# Designing a minibinder for a Bacteroidales DUF3575 protein

How does a small protein grip a greasy helix with charged and polar ends? This site, on a DUF3575 domain-containing protein from Bacteroidales, offers mostly leucine, valine and alanine, flanked by basic side chains and amides. A binder must cover the nonpolar surface without burying polar groups unpaired.

Target sequence: MAKNVTYRLRLLIVAMLVAVSANAQQLGLKTNLLYWATTTPNVGLELQTGRKHSVQAFYGINPWKFNDNKSIRHWMVQPEYRYWFCQTFNGWFLGVHAMGGQFNAGGIELPFGMFKEFKDHRYEGWFVGGGLTAGYQWPLSKHWNLETSLGVGYDYIHYKKFECKTCGNKKGEGHHNYVGPTKAAVELIYVF

Starting binder, 63 residues with two helices joined by a loop: DREMTKSRIRMLRGNVAINTKNIEFLEEYGDDELDQEILMIYRDLRVMVRRKLAEAEAALAAQ

All structures and mutation effects here are computed predictions rather than measurements. Each variant is built on, and compared with, the best design so far. Residues belong to the binder unless marked as the target's.

1. Q: What does R8Y/L26E do in the first helix? A: It is expected to hurt badly, and no reliable pose emerges. R8 had hydrogen-bonded to the backbone of target A22, while L26 lay against target L11. Tyrosine may miss that bond, and glutamate brings charge to a greasy contact.

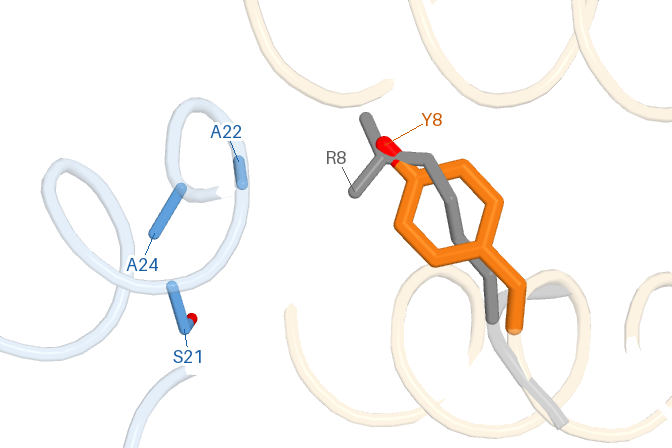
R8Y is overlaid on the earlier pose near target S21, A22 and A24, with the old side chain gray, the new orange and target residues blue. Only one of the repeated predictions is pictured each time, with dashes for its possible hydrogen bonds; the text follows the consensus of the predictions, so the two can differ.

2. Q: How does L34Q/V49M fare in the second helix? A: The pair is expected to hurt, leaving the placement uncertain. L34 had rested on target R8, and V49 only grazed target V18 and A22. Methionine might crowd that edge, but these contacts establish no cause.

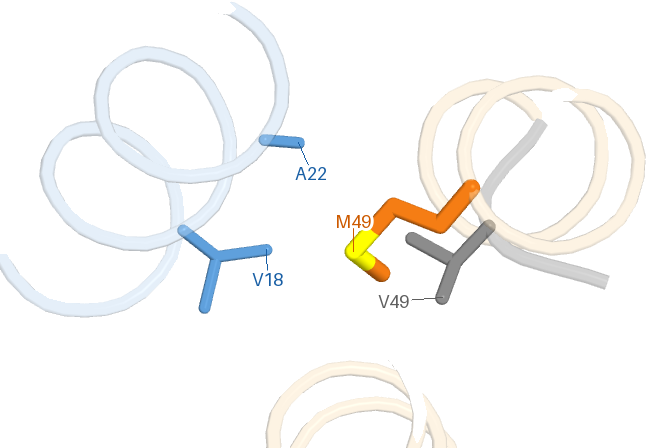
V49M is shown with target V18 and A22.

3. Q: What follows from N22Q/D32V/D35N? A: This variant is expected to hurt, and its pose is unclear. N22 had touched target L11. Loop residue D32 and second-helix D35 both formed salt bridges with target R8, so neutralizing them plausibly costs that attraction.

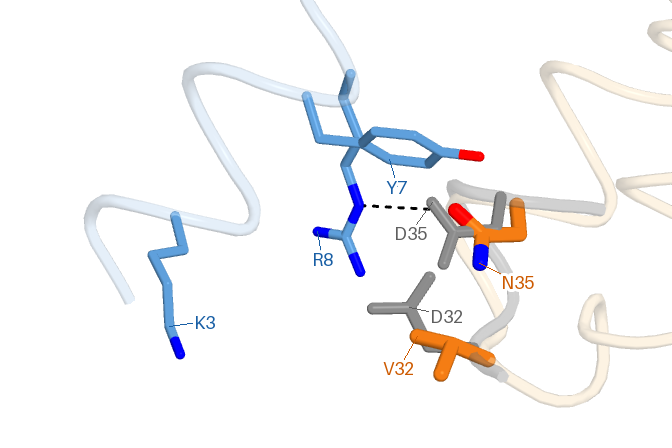
D35N and D32V appear with target K3, Y7 and R8.

4. Q: What about N22E/F25Y/Y42W? A: These mutations are expected to hurt, with no dependable complex predicted. N22 and F25 had met target L11 and Y7, respectively. Y42 covered target L11 and A15 and bonded to the former's backbone. Added charge or bulk may fit poorly here.

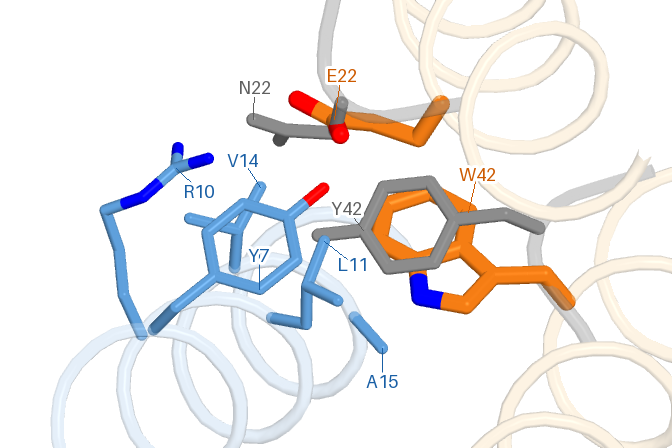
Y42W and N22E are drawn with target Y7, R10, L11, V14 and A15.

5. Q: What is the effect of N15L/Y29L/Y42F? A: Little change is expected, so the starting design stays. L15 trades a hydrogen bond to target S21 for packing across target V18, S21 and A22. L29 meets target Y7 instead of M1, and F42 loses its backbone bond but reaches target V14. M11 leaves target S21, and D31 loses its salt bridge with target K3. Gains and losses may cancel.

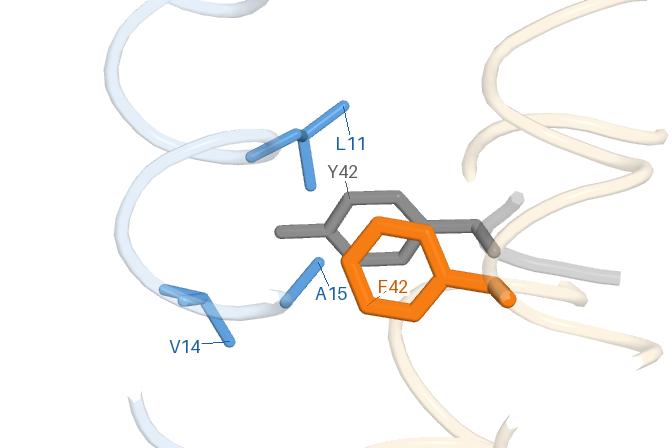
Y42F is shown beside target L11, V14 and A15.

6. Q: How does N15L/N19V fare in the first helix? A: It is expected to help, and both mutations are carried forward. L15 again spans target V18, S21 and A22, while V19 presses on target V18, which asparagine only brushed. Although M11 leaves target S21, replacing two amides with hydrocarbons probably suits this nonpolar patch.

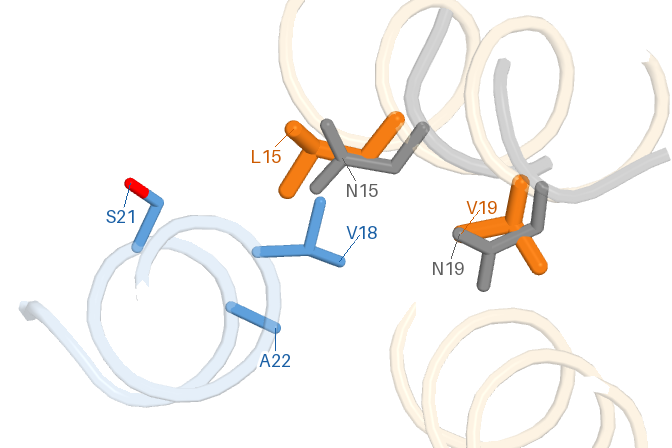
N15L and N19V appear with target V18, S21 and A22.

7. Q: What does M4R/L26K/I38L do? A: It is expected to hurt greatly, and the binder has no settled position. M4 had skimmed target Q26, L26 touched target L11, and I38 lay on target R8 and L11. Lysine, like glutamate earlier, may be unwelcome beside the target's leucine.

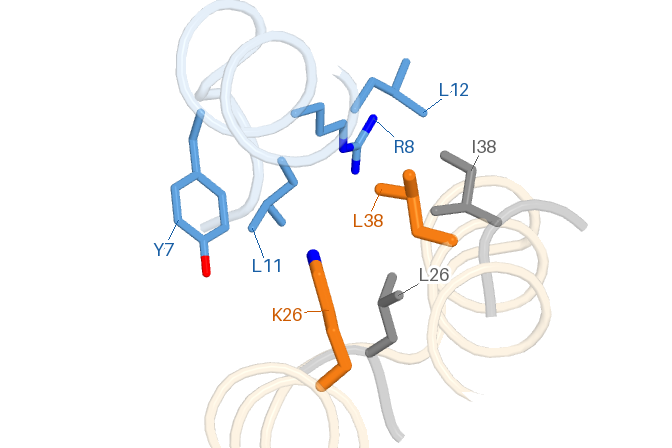
I38L and L26K are drawn with target Y7, R8, L11 and L12.

8. Q: What follows from I18V/L34N/Y42N? A: The combination is expected to help greatly and becomes the best design so far. V18 now packs against target V18, whereas isoleucine grazed target V14. N34 and N42 retain only faint contact with target R8 and A15, respectively.

Elsewhere, S7 gains a hydrogen bond to target Q26, and R10 approaches the like-charged target K142. Packing is lost between V19 and target V18, I38 and target L11, and K52 and target N23. Smaller side chains may let the helices settle differently, but no single mutation can take the credit.

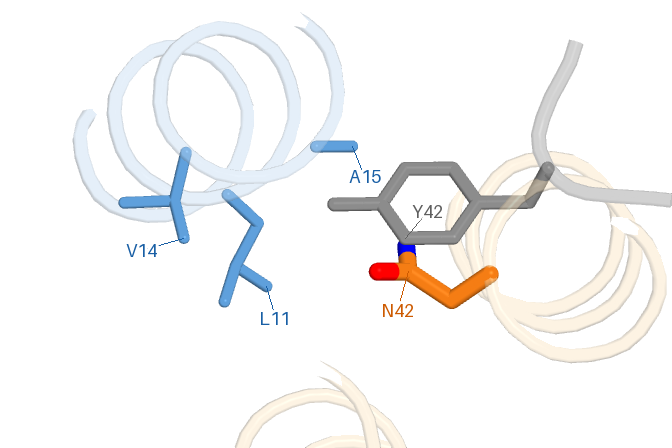
Y42N is shown with target L11, V14 and A15.

9. Q: How does S7A/L15Q/N34L compare? A: It is expected to hurt severely, yielding no trustworthy pose. Alanine lacks the hydroxyl that can bond to target Q26, and glutamine puts an amide against target V18 and A22. Restoring leucine at 34 also enlarges the nonpolar surface beside target R8. Any of these could matter.

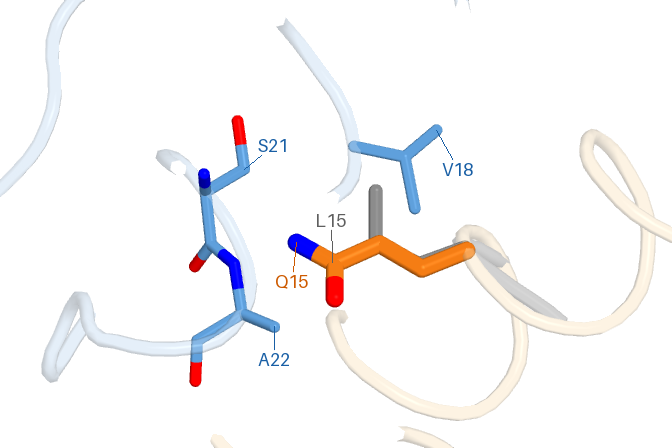
L15Q is overlaid on the earlier pose beside target V18, S21 and A22.

10. Q: What about L12V/F25Q in the first helix? A: The pair is expected to hurt a great deal, and the arrangement becomes uncertain. L12 had reached target A22, while F25 covered target Y7 and L11. Valine is shorter and glutamine polar, so both probably give up nonpolar contact.

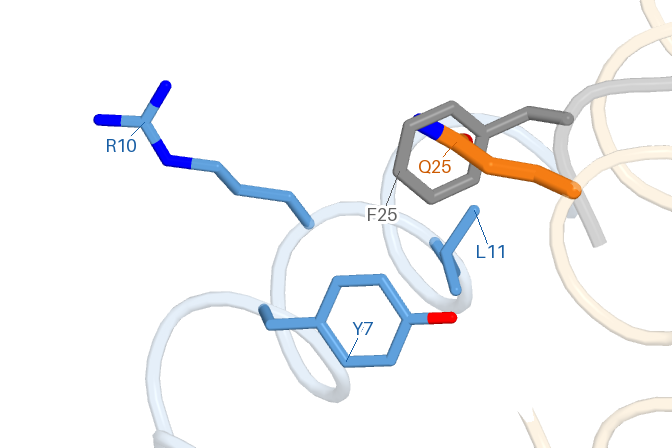
F25Q appears with target Y7, R10 and L11.

11. Q: What is the effect of R8G/L45F? A: It is expected to hurt sharply, with no convincing complex. R8 had bonded to the backbone of target A22 and A24, which glycine cannot reach. L45, on the second helix, nestled against target A15, V18 and A19, where a rigid ring may be too large.

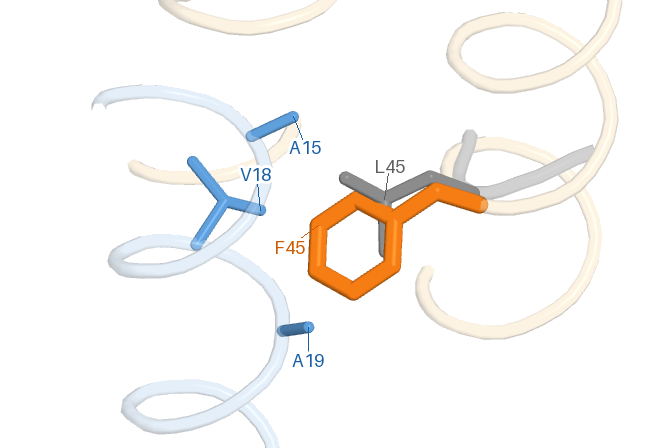
L45F is overlaid on the earlier pose near target A15, V18 and A19.

12. Q: How does R10N/D35E fare? A: This variant is expected to hurt badly, and its placement is doubtful. Despite nearby target K142, R10 had rested on target H143 and F192 and bonded to the latter's backbone. D35 engaged target K3, Y7 and R8. Asparagine may fall short, while glutamate may overshoot.

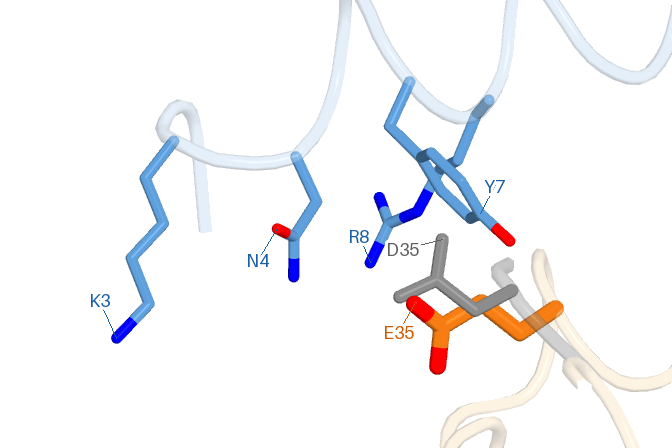
D35E is shown with target K3, N4, Y7 and R8.

13. Q: What does S7T/D32E/D35E do? A: Together they are expected to hurt greatly, and no firm pose results. S7 had bonded to target Q26, and both aspartates paired with target R8. Each replacement keeps its functional group but adds a carbon, suggesting that geometry matters alongside charge.

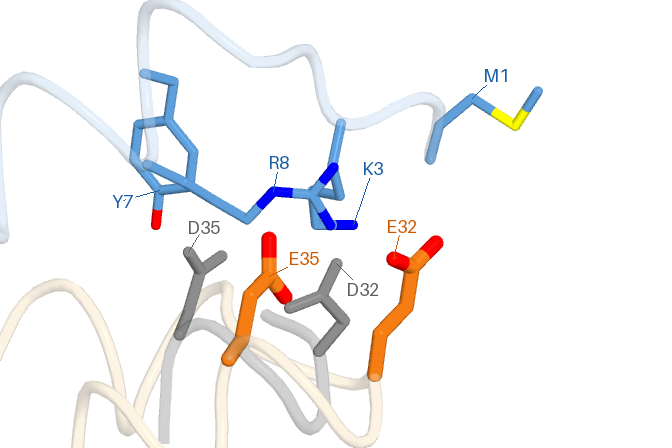
D35E and D32E are drawn with target M1, K3, Y7 and R8.

14. Q: What follows from L15Q/L26R in the first helix? A: These mutations are expected to hurt severely, leaving the complex unresolved. L15 had covered target V18, S21 and A22, and L26 met target L11. Both substitutions probably bring poorly satisfied polar groups to hydrocarbon surfaces.

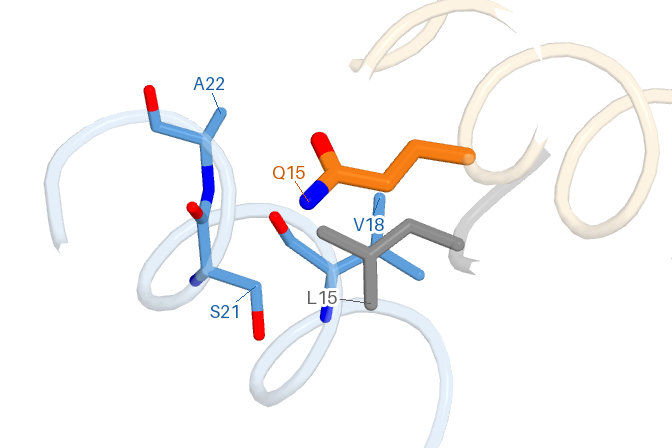
L15Q appears beside target V18, S21 and A22.

15. Q: What about M11E/D32A? A: The pair is expected to hurt a great deal. M11 had lain across target A24, Q26 and L27, but E11 merely brushes target S21. A32 gives up the salt bridge with target R8. S7 loses target Q26, and binder R8 swaps its backbone bond from target A24 to S21, suggesting that the first helix slips.

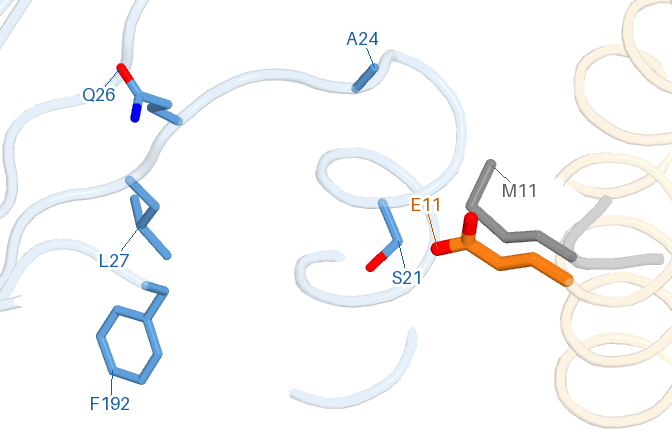
M11E is shown with target S21, A24, Q26, L27 and F192.

16. Q: How does V18A/K52E compare? A: It is expected to hurt heavily, with no secure placement. Binder V18 had met target V18, while K52, on the second helix, touched target A22 and hydrogen-bonded to target N23. Alanine may leave a gap, and glutamate cannot donate a hydrogen bond as lysine does.

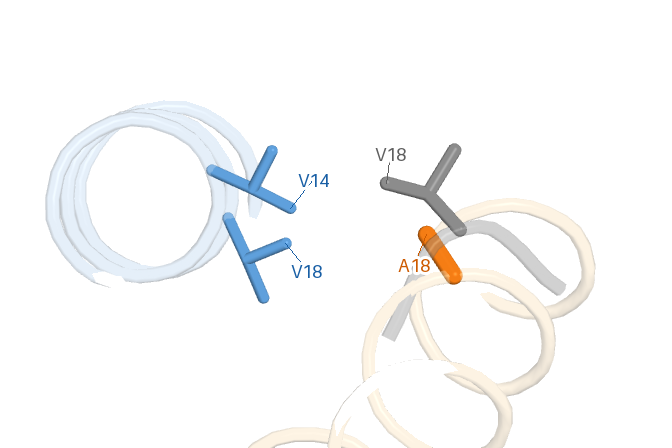
Binder V18A is drawn with target V14 and V18.

17. Q: What is the effect of L15Y/F25Y/L45M? A: The trio is expected to hurt badly, and the pose is unreliable. L15 and L45 had both pressed on target V18, and F25 covered target Y7 and L11. The tyrosines may bury unpaired hydroxyls, and methionine may fit less snugly.

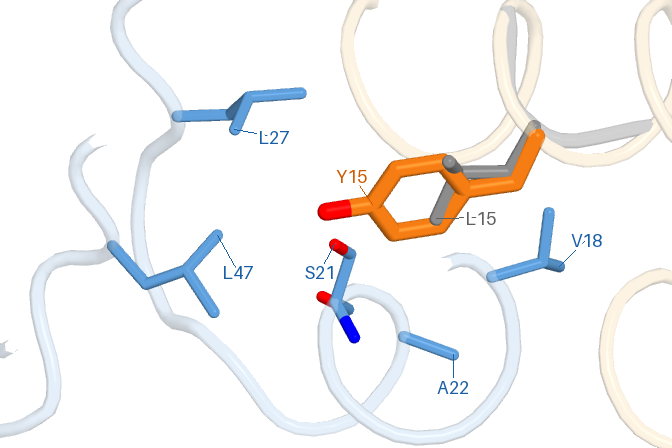
L15Y is overlaid on the earlier pose with target V18, S21, A22, L27 and L47.

The best design overall is variant 8, which carries N15L/I18V/N19V/L34N/Y42N. It is predicted to bind far better than the start, with a confidently modelled interface.

Final sequence: DREMTKSRIRMLRGLVAVVTKNIEFLEEYGDDENDQEILMINRDLRVMVRRKLAEAEAALAAQ

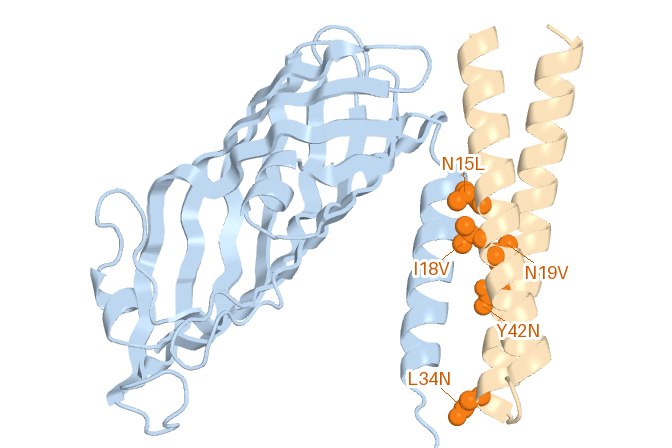
The final complex shows the target in pale blue, the binder in pale orange and the changed side chains as orange spheres.

Every variant changes several residues, so preferences at single positions remain inferences. Along the target helix, the predictions favor medium-sized aliphatic side chains: L12, L15, V18 and L45 around target V18 and A22, with F25 and L26 covering target L11. M11 extends this packing to target L27. At positions 34 and 42, they favor asparagine in combination with V18, even though those asparagines make little contact.

Around this core, the predictions favor short acids, D31, D32 and D35, facing target K3 and R8. They also favor hydrogen-bonding partners: S7 for target Q26, R8 and R10 for exposed target backbone, and K52 for target N23. They argue against charge at 11 or 26, glutamine at 15, aromatic rings at 15 or 45, and neutralizing or lengthening D32 and D35.